Fitting a nanobody to a Ferrimonas DUF2750 protein

This site on a DUF2750 domain-containing protein from Ferrimonas poses a mixed chemical problem. Oily side chains, which favour burial, lie beside charged groups and exposed backbone, which need polar partners once water is displaced. The binder, a nanobody of 124 residues, has to accommodate both. Nothing here is measured experimentally: all structures and binding effects are computational predictions.

Target sequence: MSDALTQEQINAFYSLDSQGRYDHLVEAARASQSLYTLADDQGCVLINTGQEQCLLVWHDPTLVENWIKDDYANCHAMTIALPDFIEKWAPGMAKDGFEVGVAPSLAGEAIVVSAEELAADLG

Starting nanobody: QVQLQQSGGGLVQAGGSLRLSCAASGRGTGIYTIGWFRQAPGKEREFVGGISWLLDLTTYADSVRGRFTISRDDAKATVYLQMNSLKPEDTAVYYCATGKPLRISTDPSEYGIWGQGTQVTVSS

Folding the sequences together gives this model.
Amino acid sequence: MSDALTQEQINAFYSLDSQGRYDHLVEAARASQSLYTLADDQGCVLINTGQEQCLLVWHDPTLVENWIKDDYANCHAMTIALPDFIEKWAPGMAKDGFEVGVAPSLAGEAIVVSAEELAADLG
Amino acid sequence: QVQLQQSGGGLVQAGGSLRLSCAASGRGTGIYTIGWFRQAPGKEREFVGGISWLLDLTTYADSVRGRFTISRDDAKATVYLQMNSLKPEDTAVYYCATGKPLRISTDPSEYGIWGQGTQVTVSS
Repeated sequence: MSDALTQEQINAFYSLDSQGRYDHLVEAARASQSLYTLADDQGCVLINTGQEQCLLVWHDPTLVENWIKDDYANCHAMTIALPDFIEKWAPGMAKDGFEVGVAPSLAGEAIVVSAEELAADLG
Repeated sequence: QVQLQQSGGGLVQAGGSLRLSCAASGRGTGIYTIGWFRQAPGKEREFVGGISWLLDLTTYADSVRGRFTISRDDAKATVYLQMNSLKPEDTAVYYCATGKPLRISTDPSEYGIWGQGTQVTVSS
């Protein structure tokens, strides 16, 4: 079932702290077998955290759509099949030092983990 | 280690077509993005287009969009650059290079392993 999140569900999700959002994403992504990220015509949007570049991920495309404005107006939600994330994305990201920012708050706070750490939690 | 072997190229009249090949050898699991660049005499190396396996995405420089097409053959670990409607200003040495997995960069400094280069000459 791939019904869009209601506004009440979105508000409840963003009321969680970073650990709560992380845990919720893991449960939801395992159930749906998908992750979502923000992308443009050249690939994934990456956020520089000062040390590493991070891919931002969410468990529902409606949550990504909240970001498609201002500097990201030309972006779209990209679906990442969970098996592909575990088997292809995570090893490739680890090789090149990319990290994952998990379900950032509207203020931009997120737990940041290695792609392989997130993949282990999802697998 | 990955090595990129290029082939194709040559001399063609304006309006003609060529197909360049970029074959990867070694371990293919370390290649997620291939970029194509070109360098004309006296000019800097410029981005032509790129392809990402991971993102299932191709992108092109404006100067070649609609005329050039990048494709791949996974069985042969080869990427192709199909160049149609060629113009004299397309004359250059063409290079393929390995890129990072999450974006197709237009900046040559973001690429790691480079092919040896293939001359393309388009006569008027």

Numbering runs sequentially along each chain, without an antibody numbering scheme. At the outset, the binder's CDR3 loop lies against the target's Asp40 to Leu46 stretch and a neighbouring patch formed by Trp89, Met93 and Phe98, with CDR1 and CDR2 alongside. All substitutions are in the binder. Each variant is made from, and compared with, the current lead, initially the starting nanobody.

1. Can Leu55Ile with Arg103Tyr be expected to benefit engagement of the target? Prediction: No, the pair is highly detrimental. The variant has no dependable placement. In the lead, binder Leu55 in CDR2 rests against target Gly43, Met78 and Trp89, while Arg103 in CDR3 forms a salt bridge with target Asp40 and hydrogen bonds to Gln42 and the Cys44 backbone. Uncharged tyrosine cannot form that bridge, although isoleucine's different branching may also matter.

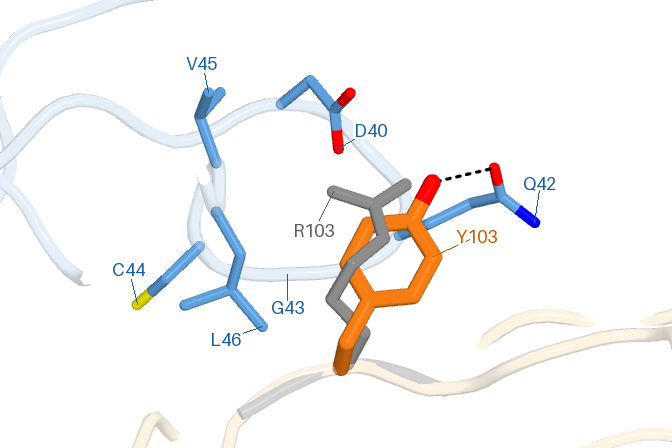
Arg103Tyr near target Asp40, Gln42 and Cys44, with the old side chain gray, the new one orange and target residues blue. The close-ups each come from a single predicted structure, whose polar contacts are dashed; only those that persist from model to model count as bonds in the text.

2. Does Pro101Arg with Leu102Ser weaken or strengthen predicted binding? Prediction: It weakens it greatly. No reliable complex emerges. Within the lead's CDR3, Pro101 meets target Asp96 and Phe98, and Leu102 nestles among target Leu46, Trp89, Met93 and Phe98. Small, polar serine would probably leave that oily pocket unfilled, while arginine removes proline's backbone restraint.

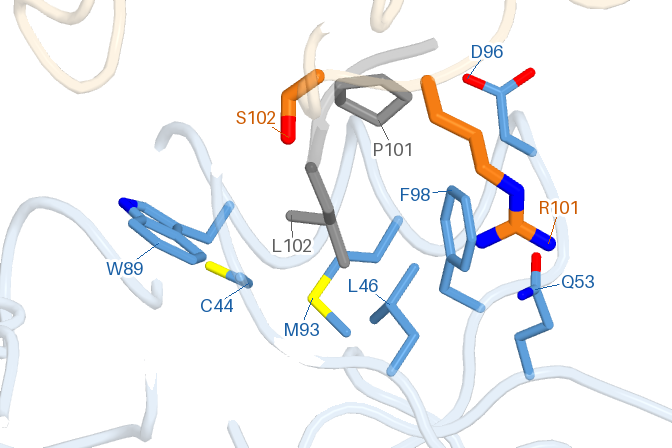
Leu102Ser and Pro101Arg, overlaid on the earlier pose, with target Leu46, Trp89, Met93, Asp96 and Phe98.

3. Could you tell me whether Lys100Arg with Arg103Glu improves computed affinity? Prediction: No, affinity drops sharply. The binding arrangement becomes uncertain. Binder position 100, which lies against target Phe98 in the lead, keeps its positive charge. Position 103 reverses its charge, so repulsion from target Asp40 is a plausible explanation.

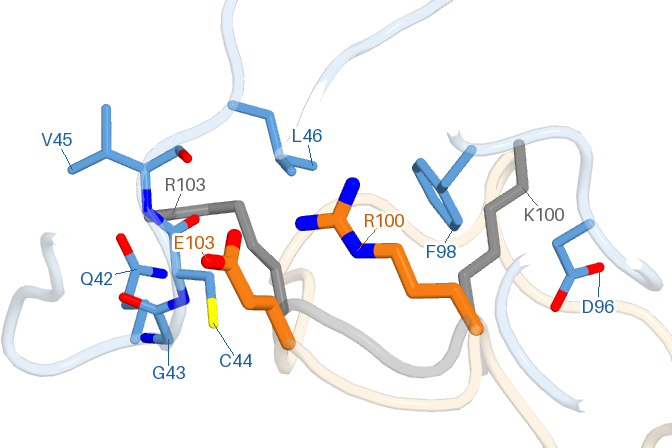
Arg103Glu and Lys100Arg, overlaid on the earlier pose, with target Gln42, Cys44, Asp96 and Phe98.

4. Weaker or stronger in the model: the binder with Thr29Ser and Ser105Tyr? Prediction: Stronger. Binder position 29 in CDR1 has no consistent target contact before or after. In CDR3, Ser105 also has none, but tyrosine brushes target Leu46, Gln53 and Phe98, perhaps covering the edge of the oily patch. Binder Tyr32 gains contact with target Lys88 and binder Pro101 with target Gly92, while binder Leu55 leaves target Gly43. Neither substitution is tested alone, and both pass into the new lead.

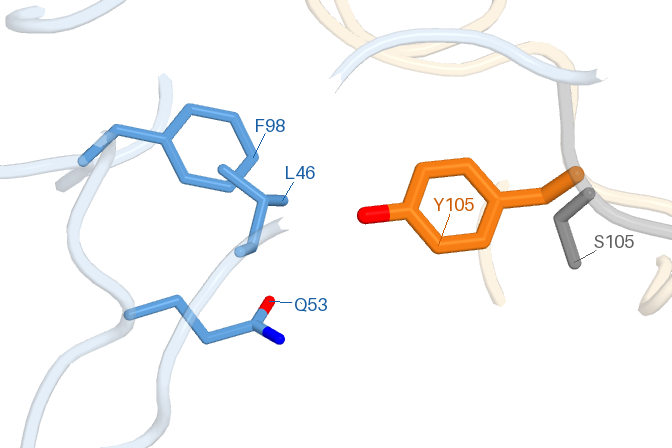
Ser105Tyr with target Leu46, Gln53 and Phe98.

5. Could you say whether Arg103Met with Tyr105Pro is favourable for modelled binding? Prediction: No, it is very unfavourable. Methionine is long but uncharged. It only grazes the target loop, losing arginine's salt bridge to Asp40 and hydrogen bond to Cys44. Binder Pro105 skims target Gln42 instead of the patch that tyrosine reaches. Either loss could contribute.

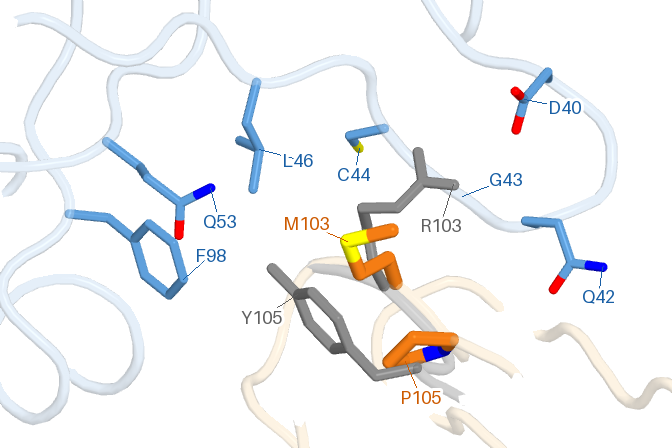
Arg103Met and Tyr105Pro with target Asp40, Gln42, Cys44, Leu46 and Phe98.

6. Can Ile104Tyr with Tyr105Leu be regarded as beneficial for predicted engagement? Prediction: No, it is severely detrimental. The model cannot place this variant reliably. The lead's Ile104 hydrogen-bonds to target Gln42 through its backbone, which tyrosine could also do, and its Tyr105 makes only light contact. The old contacts do not readily explain so large a loss.

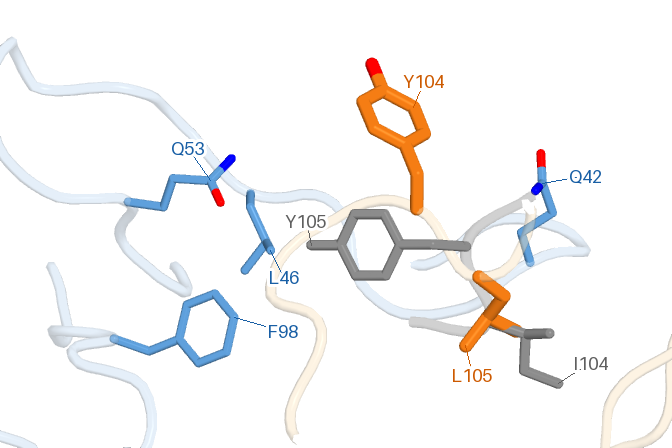
Ile104Tyr and Tyr105Leu, overlaid on the earlier pose, with target Gln42, Leu46, Gln53 and Phe98.

7. Does Leu55Phe with Ile104Leu weaken or strengthen computed binding? Prediction: It weakens it substantially. Binder Leu104 preserves the hydrogen bonds to target Gln42. Binder Phe55 stays against target Trp89 but trades Met78 for Gly43, and binder Tyr32 and Pro101 both lose target Gly92. The larger ring may shift the nanobody's seating, though a contribution from Leu104 cannot be excluded.

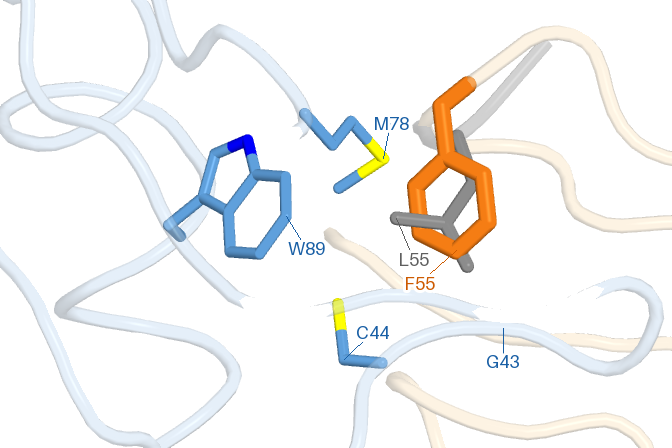
Leu55Phe with target Gly43, Met78 and Trp89.

8. Would you expect Lys100Arg with Pro101Leu to improve affinity? Prediction: No, affinity falls steeply. Binder Arg100 keeps target Phe98, and both new residues hydrogen-bond to target Asp96. Binder Leu101 gains target Met93 but gives up proline's contact with Phe98. Elsewhere, binder Trp53 reaches target Lys88 as Tyr32 loses it, and binder Ile104 loses a hydrogen bond to target Gln42. The new bonds apparently fail to offset the rearrangement.

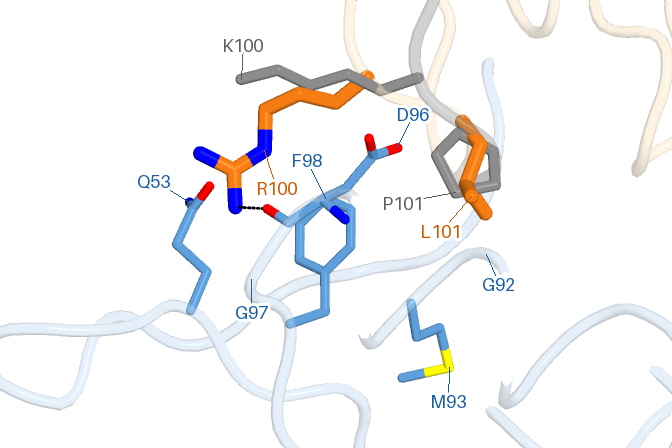
Pro101Leu and Lys100Arg with target Gly92, Met93, Asp96 and Phe98.

9. Is the binder with Lys100Asn and Arg103Gln predicted to bind more weakly or more strongly? Prediction: Much more weakly. No trustworthy arrangement is found. Both substitutions replace a long, positive side chain with a shorter, neutral amide. Glutamine can donate hydrogen bonds but cannot form a salt bridge with target Asp40, and asparagine offers less carbon surface to target Phe98.

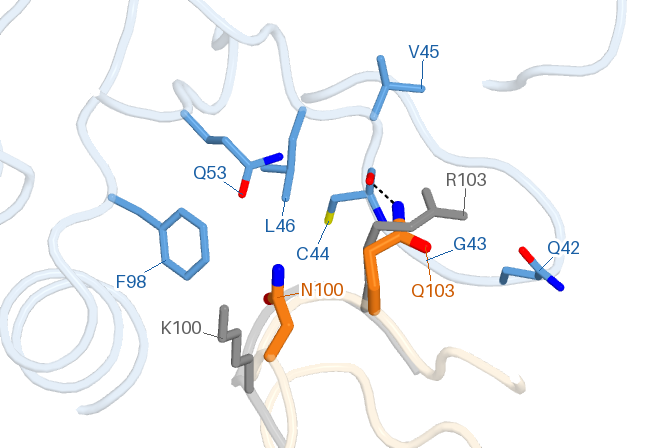
Arg103Gln and Lys100Asn with target Gln42, Cys44, Leu46 and Phe98.

10. Is Leu54Ile with Leu57Val a favourable change for modelled binding? Prediction: No, it is strongly unfavourable. In CDR2, Ile54 retains leucine's contacts with target Lys88 and Trp89, while the shorter Val57 only brushes target Asp41 and Gln42, loosening leucine's hold on the latter. Binder Leu55 and Leu102 gain contact with the target loop, but binder Tyr32 leaves the helix. Branching nearer the backbone may alter the fit, although these contacts hardly explain the size of the drop.

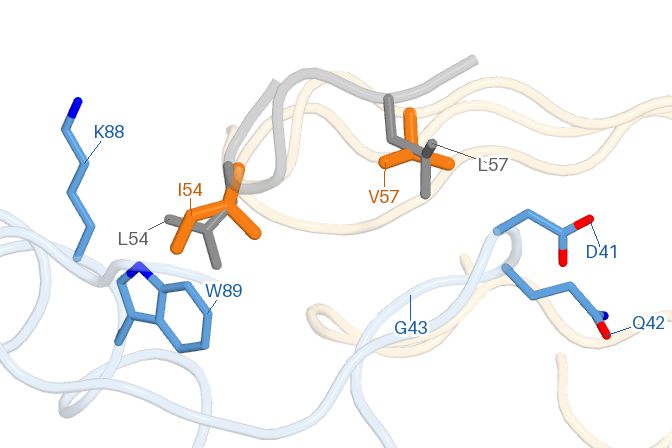
Leu54Ile and Leu57Val with target Asp41, Gln42, Lys88 and Trp89.

11. Can Tyr32Glu with Thr59Ala be expected to benefit engagement? Prediction: No, it is essentially inconsequential. The lead's Tyr32 lies against target Lys88 and Gly92 and hydrogen-bonds to the Lys88 backbone, while its Thr59 grazes target Asp41. Neither replacement keeps a steady contact, and binder Arg103 gains a hydrogen bond to the target Gly43 backbone. The lost contacts therefore seem dispensable or compensated. The current lead stays.

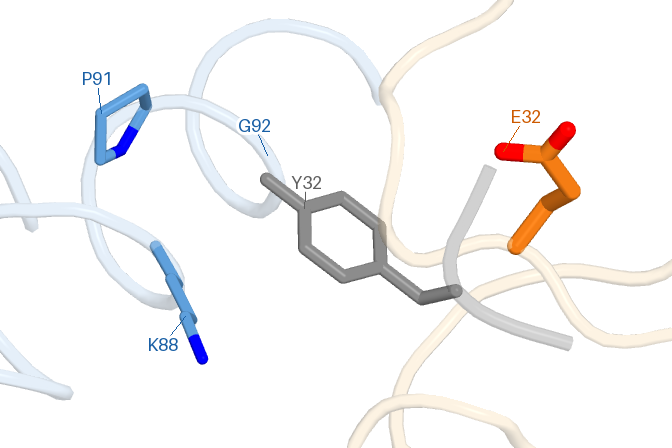
Tyr32Glu with target Lys88, Pro91 and Gly92.

12. Does Gly30Trp with Ile104Asn weaken or strengthen predicted binding? Prediction: It weakens it greatly. The complex is no longer well defined. The lead's Gly30 in CDR1 merely skims target Lys95, and Ile104 binds through its backbone. Replacing flexible glycine or making position 104 polar might disturb the binder's loops, but the contacts do not settle this.

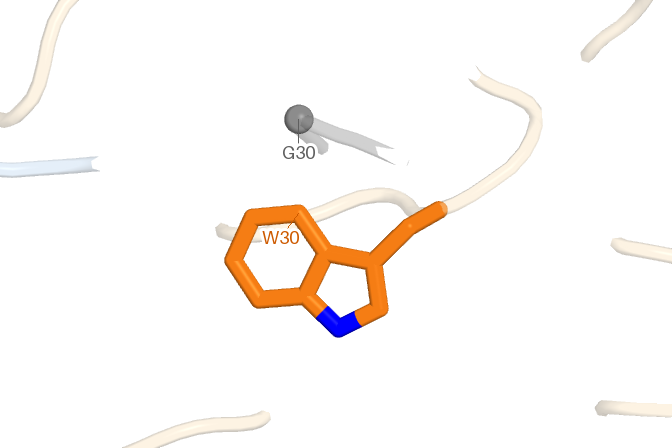
Gly30Trp overlaid on the earlier pose, with no target residue near enough to be drawn.

13. Could you tell me whether Arg103Asp with Ile104Pro improves computed affinity? Prediction: No, affinity drops heavily. The variant lacks a credible placement. Aspartate would set a negative charge near target Asp40, and proline has no backbone NH to donate a hydrogen bond. Both could undermine the lead's pairing with the target loop around Gln42.

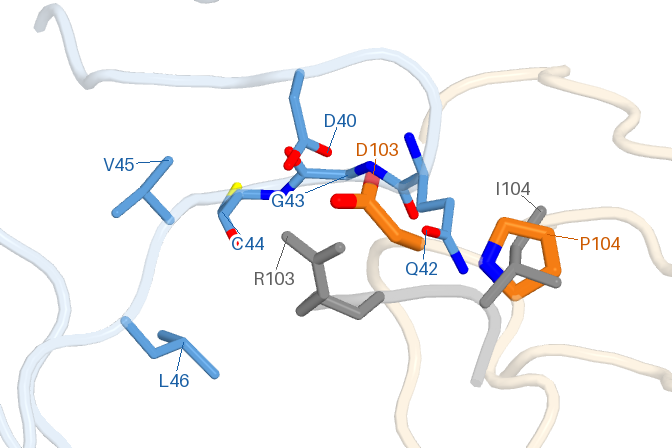
Arg103Asp and Ile104Pro, overlaid on the earlier pose, with target Asp40, Gln42 and Cys44.

14. Weaker or stronger in the model: the binder with Leu102Ala and Tyr105Ser? Prediction: Far weaker. No dependable complex results. Alanine is nonpolar but probably too small for the pocket that binder Leu102 fills among the target's Leu46, Leu55, Trp89, Met93 and Phe98. Serine also removes the tyrosine ring from the edge of that patch.

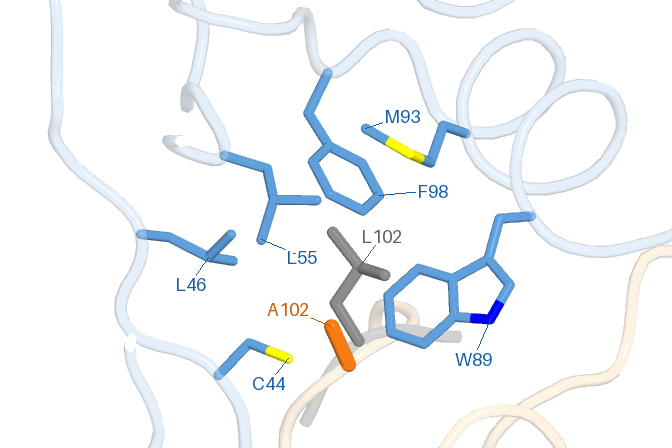
Leu102Ala with target Leu46, Leu55, Trp89, Met93 and Phe98.

15. Could you say whether Leu57Ser with Arg103Leu is favourable for predicted binding? Prediction: No, it is highly unfavourable. The binder's position is left uncertain. Serine offers little to replace binder Leu57 against target Gln42. Leucine at position 103 supplies carbon surface, but neither the charge for target Asp40 nor a side-chain hydrogen bond for target Cys44.

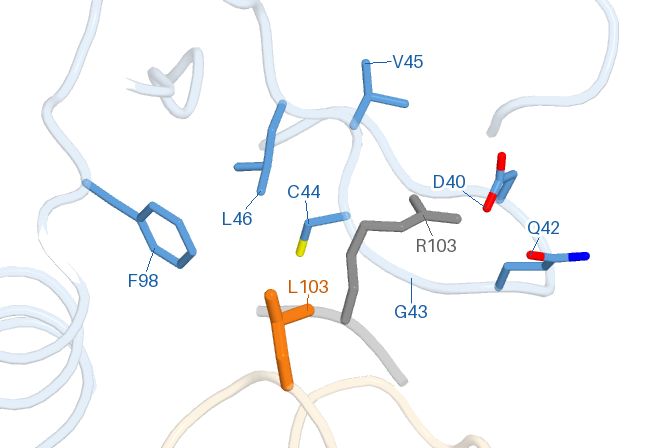
Arg103Leu with target Asp40, Gln42, Cys44 and Leu46.

16. Can Tyr32Phe with Leu102Asn be regarded as beneficial for modelled engagement? Prediction: No, it is very detrimental. No reliable arrangement appears. Phenylalanine lacks the hydroxyl available to bond with target Lys88, but variant 11 tolerates losing the whole tyrosine. The likelier cause is binder Asn102, which approaches leucine in size yet would bury a polar amide in the oily pocket.

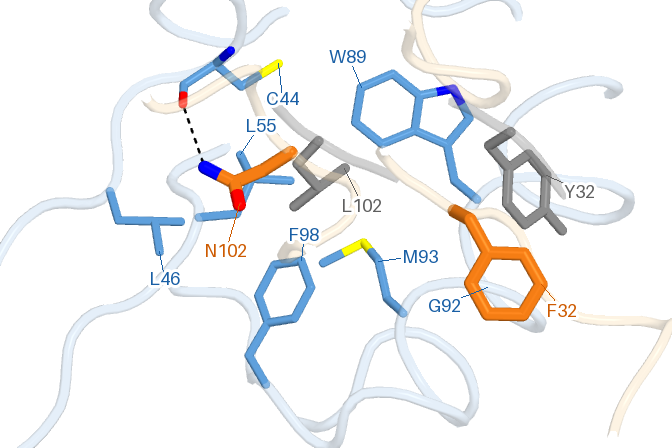
Leu102Asn and Tyr32Phe with target Leu46, Trp89, Gly92, Met93 and Phe98.

17. Does Ile31Thr with Pro101Ile weaken or strengthen computed binding? Prediction: It strengthens it greatly. Binder Ile101 keeps proline's contacts with target Gly92, Asp96 and Phe98, adds Trp89 and Met93, and hydrogen-bonds to Asp96 through its backbone. In CDR1, Thr31 brushes target Lys95, where isoleucine has no steady contact. Binder Tyr32 and Ile104 each lose a hydrogen bond. Unlike Leu101 in variant 8, isoleucine reaches both target aromatic rings, suggesting that shape matters, though the accompanying substitutions differ. Both changes enter the new lead.

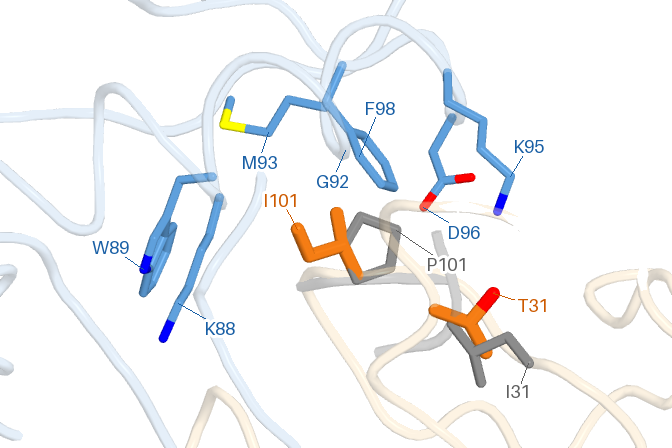
Pro101Ile and Ile31Thr with target Trp89, Met93, Lys95, Asp96 and Phe98.

18. Would you expect Ile101Pro with Tyr105Ser to improve affinity? Prediction: No, affinity drops sharply. Binder Pro101 retains only target Asp96 and Phe98 and loses the backbone hydrogen bond. Binder Ser105 grazes target Gln42 instead of the oily patch. Ser29 and Thr31 remain, so these CDR1 changes apparently cannot sustain the gain without the CDR3 pair, whose separate contributions stay unresolved.

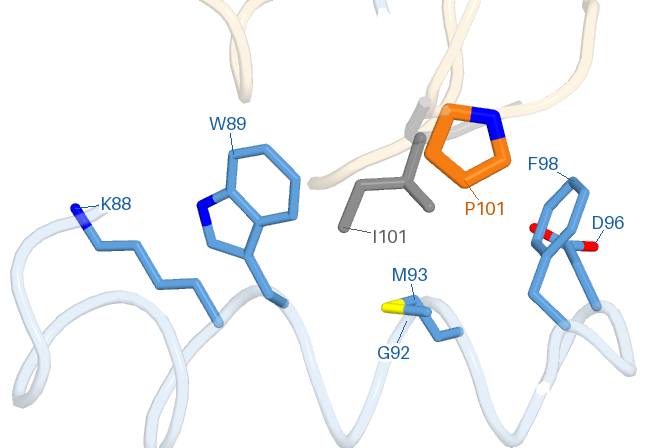
Ile101Pro with target Trp89, Gly92, Met93, Asp96 and Phe98.

The best design overall is variant 17, carrying Thr29Ser, Ile31Thr, Pro101Ile and Ser105Tyr. It is predicted to bind far better than the starting nanobody, with a confidently modelled interface.

Final nanobody: QVQLQQSGGGLVQAGGSLRLSCAASGRGSGTYTIGWFRQAPGKEREFVGGISWLLDLTTYADSVRGRFTISRDDAKATVYLQMNSLKPEDTAVYYCATGKILRIYTDPSEYGIWGQGTQVTVSS

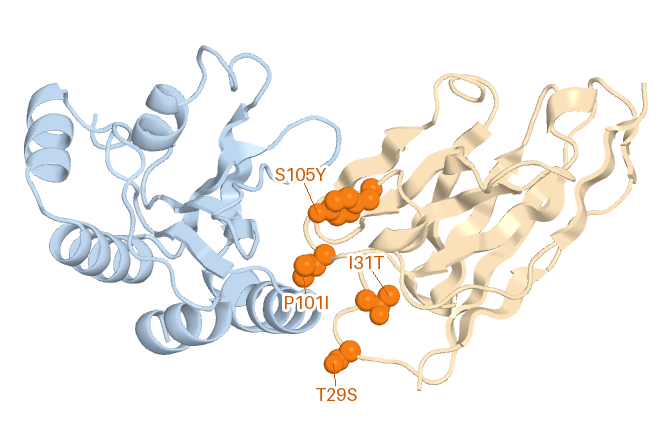
The whole final complex, with the target pale blue, the binder pale orange and side chains that differ from the start as orange spheres.

What does this target want from a binder? Because every variant pairs two substitutions, preferences at single positions are inferences. The predictions favour an interface centred on CDR3: isoleucine at 101 spanning target Trp89, Met93 and Phe98, leucine at 102 filling the adjacent oily pocket, and arginine at 103 pairing with target Asp40. The backbones of binder residues 101, 102 and 104 hydrogen-bond to target Asp96, Cys44 and Gln42, respectively. Around this core, the predictions favour keeping the binder's Lys100, Ile104, Tyr105 and CDR2 leucines at 54, 55 and 57, whereas Tyr32 and Thr59 appear replaceable. They argue against small or polar residues at 102, neutral or acidic residues at 103, proline at 104, and assuming that one oily side chain can stand in for another.